The target is the archaeal ribonuclease VapC9, or possibly a single domain of it. Its site is mostly helical, with exposed arginines and several acidic residues around a hydrophobic patch.

Target sequence: MKVLLDTNILMAPEQLGLDVFSELERLGYLEWLVPQPVIEELSWLSEHSKKGRDRRAARVGLGLAARCARIPGYGEADDILETLAVDLGAAVLTSDRELKKRLSRRGITVIYPRQSRYLEIAMQKEY

Starting nanobody (VHH): QVKLEESGGGLVQAGGSLRLSCAASGSTDSIVLIGWFRQAPGKEREFVADINTVNDKTYYADSVKGRFTIYRDNYKNTVYLQMNSLKPEDTAVYYCNAFSISPVPNYWGQGTQVTVSS

Here is the predicted structure of the unmutated complex.
Amino acid sequence: MKVLLDTNILMAPEQLGLDVFSELERLGYLEWLVPQPVIEELSWLSEHSKKGRDRRAARVGLGLAARCARIPGYGEADDILETLAVDLGAAVLTSDRELKKRLSRRGITVIYPRQSRYLEIAMQKEY
Amino acid sequence: QVKLEESGGGLVQAGGSLRLSCAASGSTDSIVLIGWFRQAPGKEREFVADINTVNDKTYYADSVKGRFTIYRDNYKNTVYLQMNSLKPEDTAVYYCNAFSISPVPNYWGQGTQVTVSS
Repeated sequence: MKVLLDTNILMAPEQLGLDVFSELERLGYLEWLVPQPVIEELSWLSEHSKKGRDRRAARVGLGLAARCARIPGYGEADDILETLAVDLGAAVLTSDRELKKRLSRRGITVIYPRQSRYLEIAMQKEY
Repeated sequence: QVKLEESGGGLVQAGGSLRLSCAASGSTDSIVLIGWFRQAPGKEREFVADINTVNDKTYYADSVKGRFTIYRDNYKNTVYLQMNSLKPEDTAVYYCNAFSISPVPNYWGQGTQVTVSS
């Protein structure tokens, strides 16, 4: 199964100790996709973030992204994640509550971190 | 799993040089970032330098820029820290650190002592 990863999720292994990729494997997501704008944001943060810890988290994120499939994309990150999820039939892994709601309303499968320890698939709202 | 073994520490006079080595073994092809931290007595562990294993891009703490150089050998299982123009404030235990994609945690070596005398 395919999953799109964002900047915050790729920084989370260093910032939070969250074992993102082992959890994705446990959930059956083996095709890890990273939009190009996410890679560009990580590159910028690795050099310009004010906190040294966040610069290192961005460097870790770039290393992890290099083990993922890079997907072309342009524009705002949230819009790109939504568009790519529909186009590729992919889930989205995000910690952003508003993005989670937006994607769930589109019928997109959302994965989210729980208790900074594991990943959970969001239940879609039944009508 | 990954195991890290440091070497090359020792006692050196100010202005001198040392080269630290970190040999990685085990699941080394999963390493995405490898480098060095240091900890002086009574201080927090601090970042020194790291290198991205895919593109070999290097990063340095401001306190060591221009004096320290991180690089890998052609076989990509050993990382080196060349330390030049050493100062007493560089005195610390130096730890090799690797970040691996699977499993995700940080791996640490046991550390090697560097002592810079006046």

Numbering is sequential along each chain and follows no antibody scheme. All structures are computed, as is every judgment of whether a mutation strengthens, weakens or maintains binding; nothing is measured. Each step is made from and compared with the template, the best design so far.

## Step 1: Thr53 and Tyr59

Checked in silico, Thr53 to Trp with Tyr59 to Asp looks like a large downgrade. In the template, binder Tyr59 lies against target Arg59, while binder Thr53 only grazes target Arg67. The mutant cannot be placed reliably on the target. Losing the aromatic ring or adding a bulky tryptophan could each be responsible. The starting design remains the template.

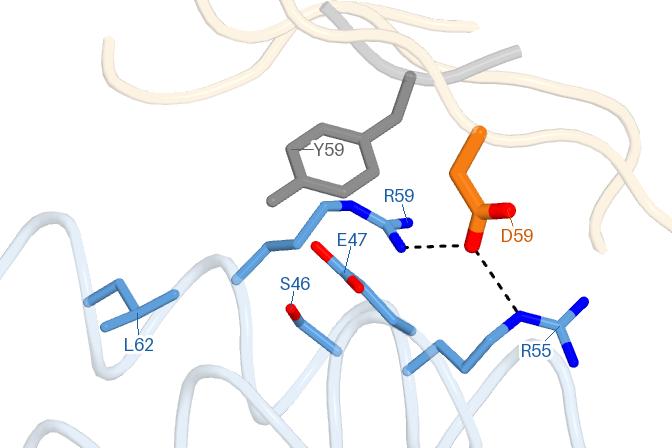
Tyr59 to Asp, with the old side chain gray, the new one orange, and target residues including Glu47, Arg59 and Leu62 blue. Only one of the repeated predictions is pictured each time, with dashes for its possible hydrogen bonds; a bond that most other predictions lack is treated as absent in the text.

## Step 2: Asp29 and Ser102

The mutant carrying Asp29 to Phe and Ser102 to Arg is classed as affinity-enhancing in the prediction. In CDR3, Ser102 hardly reaches target Ser22, whereas the longer arginine forms a salt bridge with target Glu25. Position 29 in CDR1 keeps its backbone hydrogen bond to target Arg67, and binder Phe99 loses contact with target Leu64. The new charge pair is a plausible cause, though neither mutation is tested alone. Both enter the template.

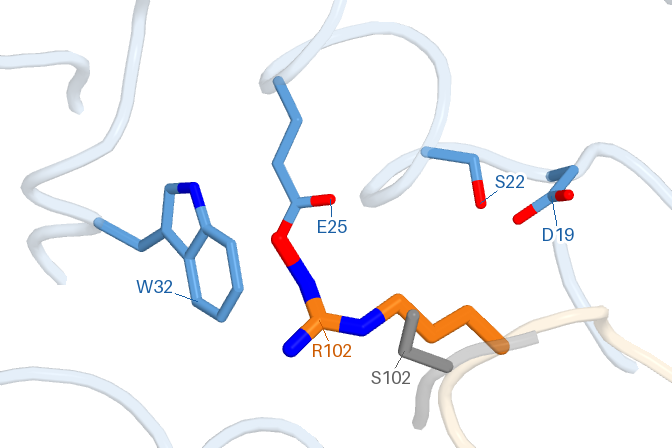
Ser102 to Arg beside target Asp19, Ser22, Glu25 and Trp32.

## Step 3: Val32 and Val104

For Val32 to Ile with Val104 to Asp, the computed verdict is a large loss. Val32 in CDR1 sits on target Gly63, Leu64 and Arg67, and Val104 in CDR3 on target Pro13 and Asp19. Extra bulk against the helix or an acid near target Asp19 might be unfavorable, but there is no dependable model of the mutant complex to show either. Neither mutation is kept.

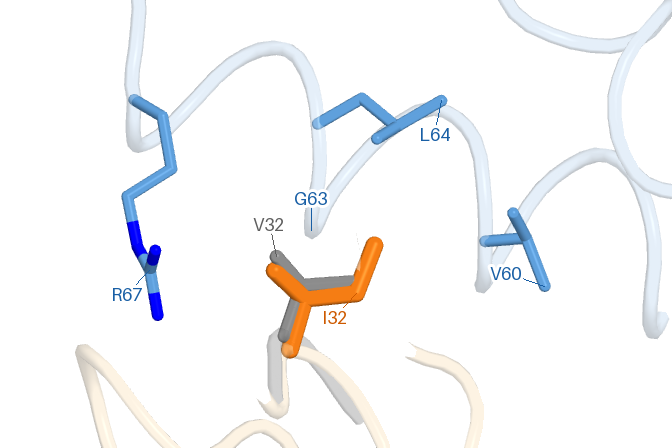
Val32 to Ile with target Val60, Gly63, Leu64 and Arg67.

## Step 4: Asp50 and Tyr59

In silico, Asp50 to Tyr with Tyr59 to Phe looks like a severe downgrade. Both original CDR2 residues rest against target Arg59, and Asp50 also pairs with its charge. The mutant finds no convincing binding position. Since phenylalanine preserves the ring, the lost salt bridge is the likelier cause. The template stands.

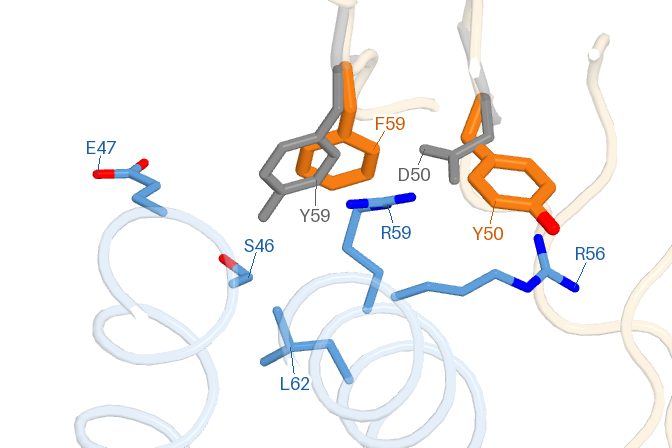
Asp50 to Tyr and Tyr59 to Phe, laid onto the template's pose, near target Glu47, Arg56 and Arg59.

## Step 5: Asn52 and Val104

Asn52 to Leu with Val104 to Asp is predicted to be affinity-enhancing. In CDR2, Asn52 only brushes target Leu62 and Gly63, while leucine makes a hydrophobic contact with Leu62. Binder Asp104 gives up the valine's packing on target Pro13 and Asp19 and sits near the like charge of Asp19. The contacts thus suggest that the leucine supplies the benefit, without proving it. Both mutations carry forward.

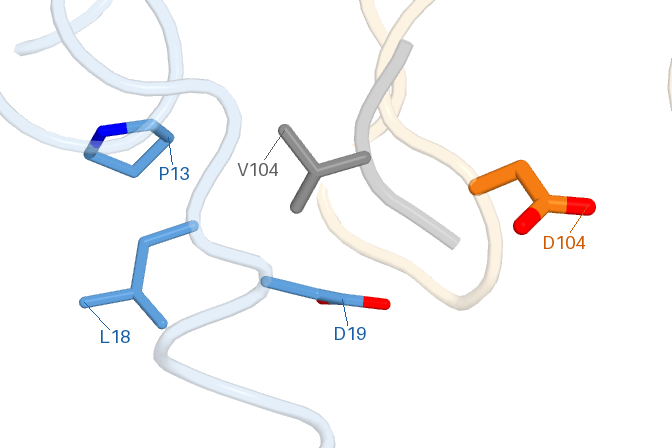
Val104 to Asp beside target Pro13, Leu18 and Asp19.

## Step 6: Val32 and Ile101

The modelled verdict on Val32 to Ile with Ile101 to Leu is a loss. Binder Ile32 keeps target Gly63 and trades Arg67 for Val60 and Leu64. In CDR3, Ile101 spans target Phe21, Trp32, Leu64 and Arg67, but leucine retains only Phe21. The two isomers branch at different carbons, so this patch may select for shape as well as hydrophobicity. The template is unchanged.

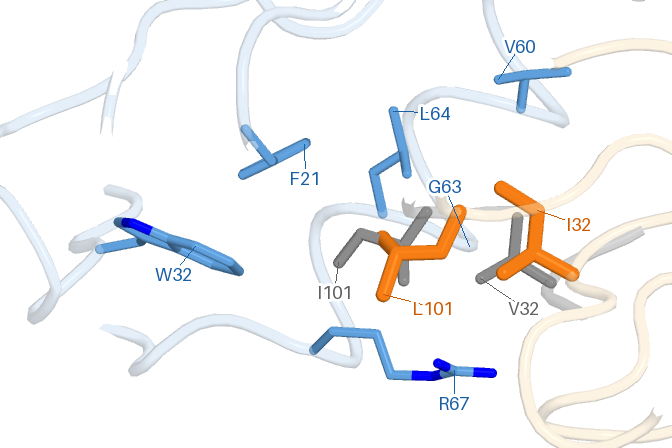
Ile101 to Leu and Val32 to Ile among target Phe21, Trp32, Val60, Leu64 and Arg67.

## Step 7: Val32, Ile101 and Asn106

Checked computationally, Val32 to Ile, Ile101 to Leu and Asn106 to Asp together look like a downgrade. The first two repeat their contacts from step 6. In CDR3, Asn106 is only marginally in touch with target Glu14 and Arg56; aspartate forms a salt bridge with Arg56 but lies near the negative Glu14. Binder Asp50 meanwhile loses its own bridge to that arginine. The added acid does not rescue the pair, and all three are dropped.

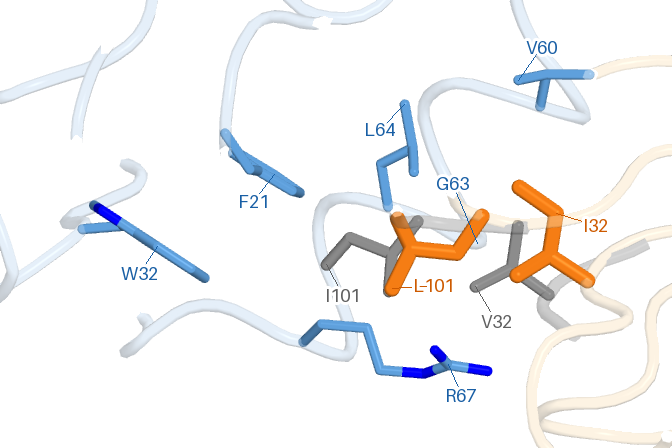
Ile101 to Leu and Val32 to Ile, shown with target Phe21, Trp32, Gly63, Leu64 and Arg67.

## Step 8: Phe29, Leu52 and Arg102

The mutant with Phe29 to Leu, Leu52 to Ala and Arg102 to Tyr is computed to be strongly affinity-reducing. Binder position 29 keeps its backbone bond to target Arg67, but alanine is too short to hold target Leu62. Binder Tyr102 lies on target Phe21, Glu25 and Trp32, with a hydrogen bond to Glu25 replacing the salt bridge. The lost hydrophobic contact and lost charge may both matter. None is adopted.

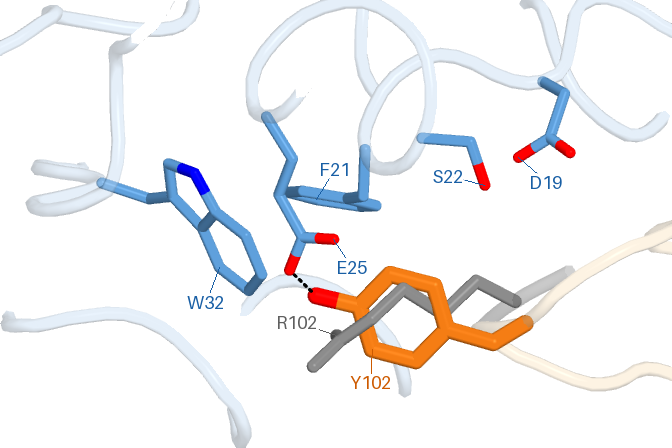
Arg102 to Tyr near target Phe21, Ser22, Glu25 and Trp32.

## Step 9: Asp50, Asn97 and Asn106

Asp50 to Glu, Asn97 to Trp and Asn106 to Lys score as a predicted loss. Binder Asp50 bridges to target Arg56 and Arg59, but glutamate pairs only with Arg59. In CDR3, Trp97 leans on target Arg56 without the asparagine's hydrogen bond, and Lys106 gains a salt bridge to target Glu14. That gain apparently cannot offset leaving Arg56 short of polar partners, along with some packing lost elsewhere. The template stays.

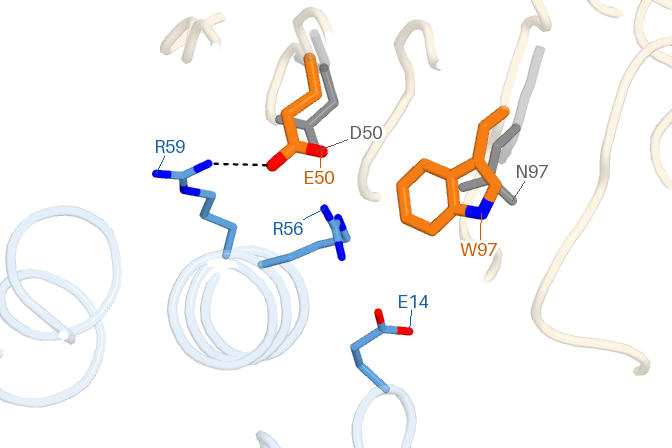
Asp50 to Glu and Asn97 to Trp with target Glu14, Arg56 and Arg59.

## Step 10: Leu52 and Phe99

Leu52 to Pro with Phe99 to Tyr looks like a major downgrade in silico. Proline loses the contact with target Leu62 and may also distort CDR2. In CDR3, Tyr99 stays on target Pro13 and Val60 and adds a hydrogen bond to the Pro13 backbone, but leaves Glu14. As in step 8, a large loss accompanies the removal of binder Leu52, although other mutations are present both times. Both are discarded.

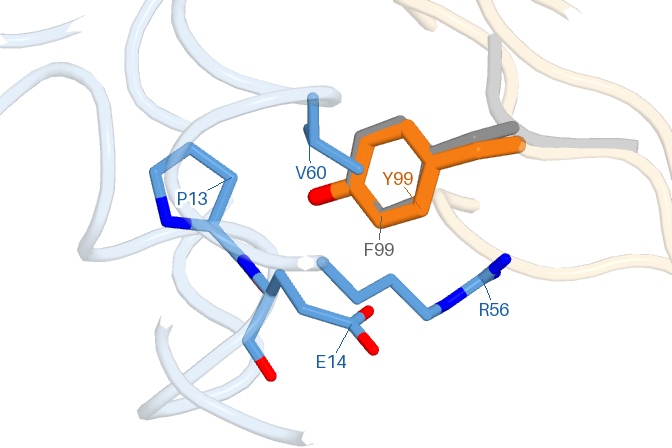
Phe99 to Tyr beside target Pro13, Glu14, Arg56 and Val60.

## Step 11: Leu33 and Asn97

The prediction classes Leu33 to Gly with Asn97 to Ser as sharply affinity-reducing. Leu33 in CDR1 nestles against target Arg56, Arg59 and Val60, and binder Asn97 hydrogen-bonds to Arg56. No reliable complex emerges for the mutant. Glycine removes the side chain and loosens the backbone, which could undermine the middle of the interface, and serine may be too short for the bond. The template is retained.

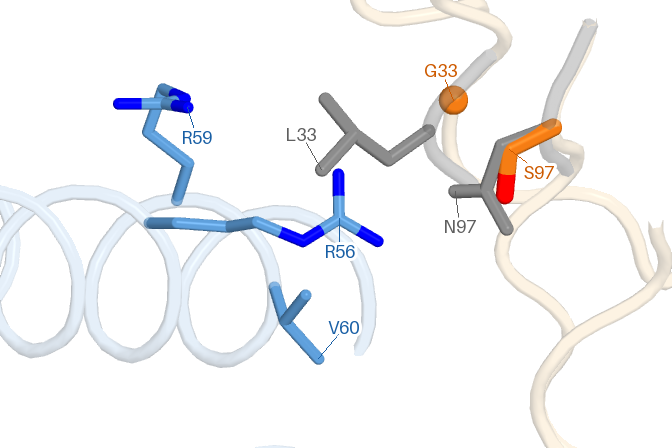
Leu33 to Gly and Asn97 to Ser, laid onto the template's pose, with target Arg56, Arg59 and Val60.

## Step 12: Ser30, Tyr59 and Arg102

For Ser30 to Tyr, Tyr59 to Trp and Arg102 to Ser, the computed verdict is a loss. Position 30 in CDR1 only skims target Arg67 either way. Binder Trp59 keeps target Arg59, reaches Ser46 and Leu62, and hydrogen-bonds to Glu47. Binder Ser102, however, gives up target Trp32 and the salt bridge to Glu25. This reversal probably outweighs any benefit of the larger ring, consistent with steps 2 and 8. Nothing carries forward.

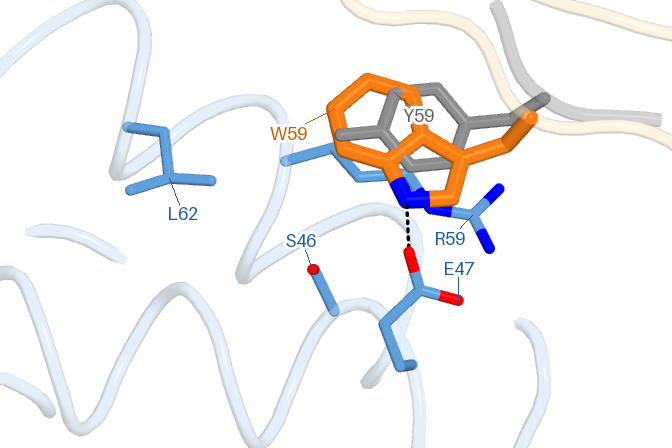
Tyr59 to Trp among target Ser46, Glu47, Arg59 and Leu62.

## Step 13: Val32, Pro105 and Asn106

Checked in silico, Val32 to Ile, Pro105 to Arg and Asn106 to Asp look like a large upgrade. Binder Ile32 keeps target Gly63 and Arg67 and adds Val60 and Leu64. Binder Asp106 takes over from Asp50 in bridging to target Arg56, despite the nearby target Glu14. Position 105 has no lasting target contact before or after, yet its neighbor Asp104 now meets target Pro13 and hydrogen-bonds to the backbone of Val20 and Phe21. Binder Phe99 and Ile101 lose touch with target Glu14 and Trp32, respectively.

Removing the proline may let CDR3 settle differently. This mutant differs from that of step 7 only in keeping Ile101 and having Arg105, so one or both account for the contrast. All three mutations join the template.

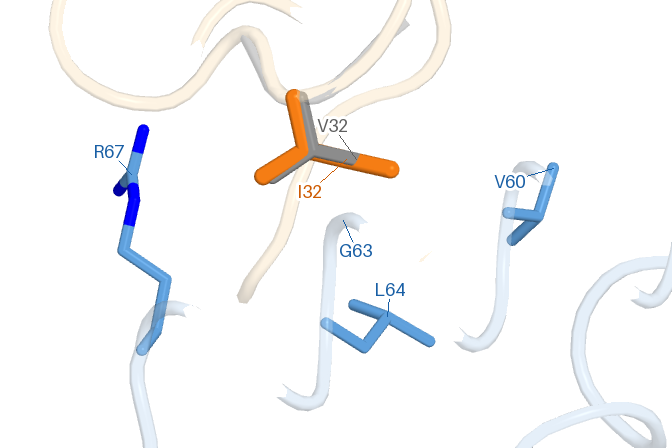
Val32 to Ile against target Val60, Gly63, Leu64 and Arg67.

## Step 14: Leu33 and Tyr59

Leu33 to Glu with Tyr59 to Leu is classed as strongly affinity-reducing by computation. Binder Leu33 covers target Arg56, Arg59 and Val60, and binder Tyr59 flanks the same Arg59; the mutant has no trustworthy placement. An acid might seem suited to arginines, but together with step 11 this suggests that position 33 needs nonpolar contact with their stems and the valine. The missing ring may also contribute. The template holds.

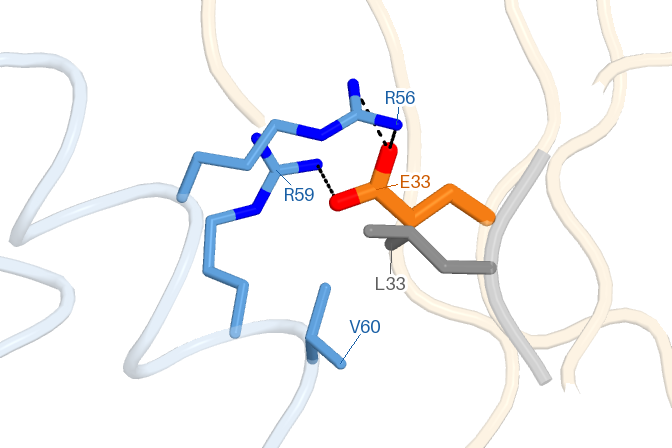
Leu33 to Glu with target Arg56, Arg59 and Val60.

## Step 15: Val54, Asn97 and Asp106

The predicted verdict on Val54 to Met, Asn97 to Ser and Asp106 to Tyr is neutral. In CDR2, methionine touches target Ala66 as valine does. Binder Ser97 loses the hydrogen bond to target Arg56. Binder Tyr106 replaces the salt bridge with hydrogen bonds to target Arg56 and Glu14, and rests against Glu14 with no charge conflict. These changes may cancel out, and the tolerance of Ser97 here points toward Gly33 as the main problem in step 11. The template is not replaced.

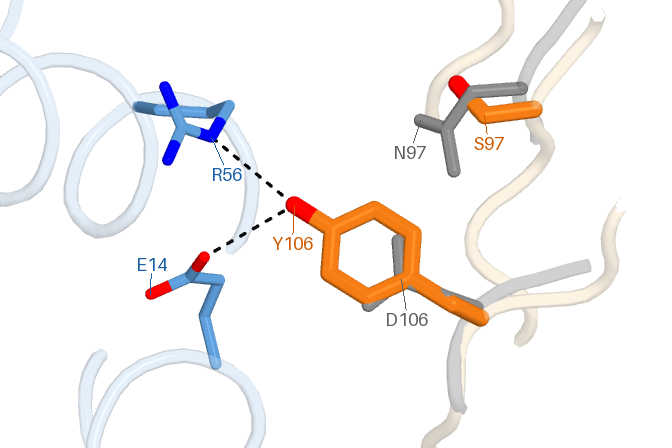
Asp106 to Tyr and Asn97 to Ser beside target Glu14 and Arg56.

## The resulting design

The best design overall comes from step 13 and is predicted to bind far better than the start. It carries Asp29 to Phe, Val32 to Ile, Asn52 to Leu, Ser102 to Arg, Val104 to Asp, Pro105 to Arg and Asn106 to Asp, and its interface is modelled with confidence.

Final sequence: QVKLEESGGGLVQAGGSLRLSCAASGSTFSIILIGWFRQAPGKEREFVADILTVNDKTYYADSVKGRFTIYRDNYKNTVYLQMNSLKPEDTAVYYCNAFSIRPDRDYWGQGTQVTVSS

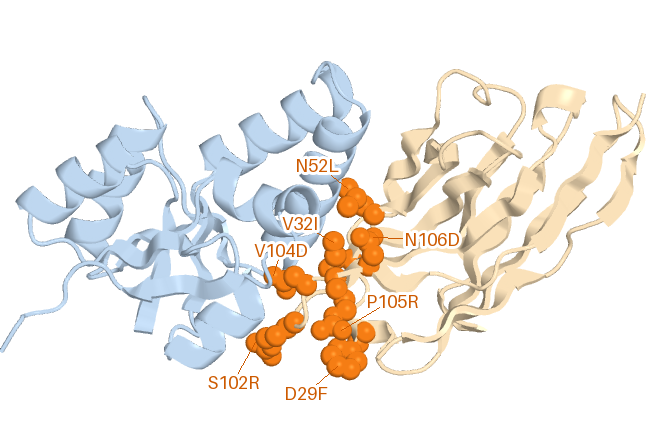
The whole final complex, with the target pale blue, the binder pale orange, and side chains that differ from the start as orange spheres.

## What this target wants

The predictions favor aliphatic side chains along the target helix from Arg56 to Arg67, supplied by binder Ile32, Leu33 and Leu52. Beside them, binder Phe99 covers target Pro13 and Val60, and the beta-branched Ile101 fits against target Phe21 and Leu64. CDR1 also holds target Arg67 through backbone hydrogen bonds from positions 29 and 31.

The favored designs give the target's charges partners. Target Arg59 takes an acid at binder position 50 and an aromatic ring at 59, while target Arg56 takes an acid or hydrogen-bonding group at binder 106 or 97. Binder Arg102 and Lys57 pair with target Glu25 and Glu47, respectively.

The predictions argue against shrinking or charging binder Leu33, replacing Leu52 with alanine or proline, swapping Ile101 for leucine, or removing the charge at 50 or 102. These are inferences from combined mutations, and context matters: Ile32 with Asp104 fares badly in step 3, yet both belong to the best design.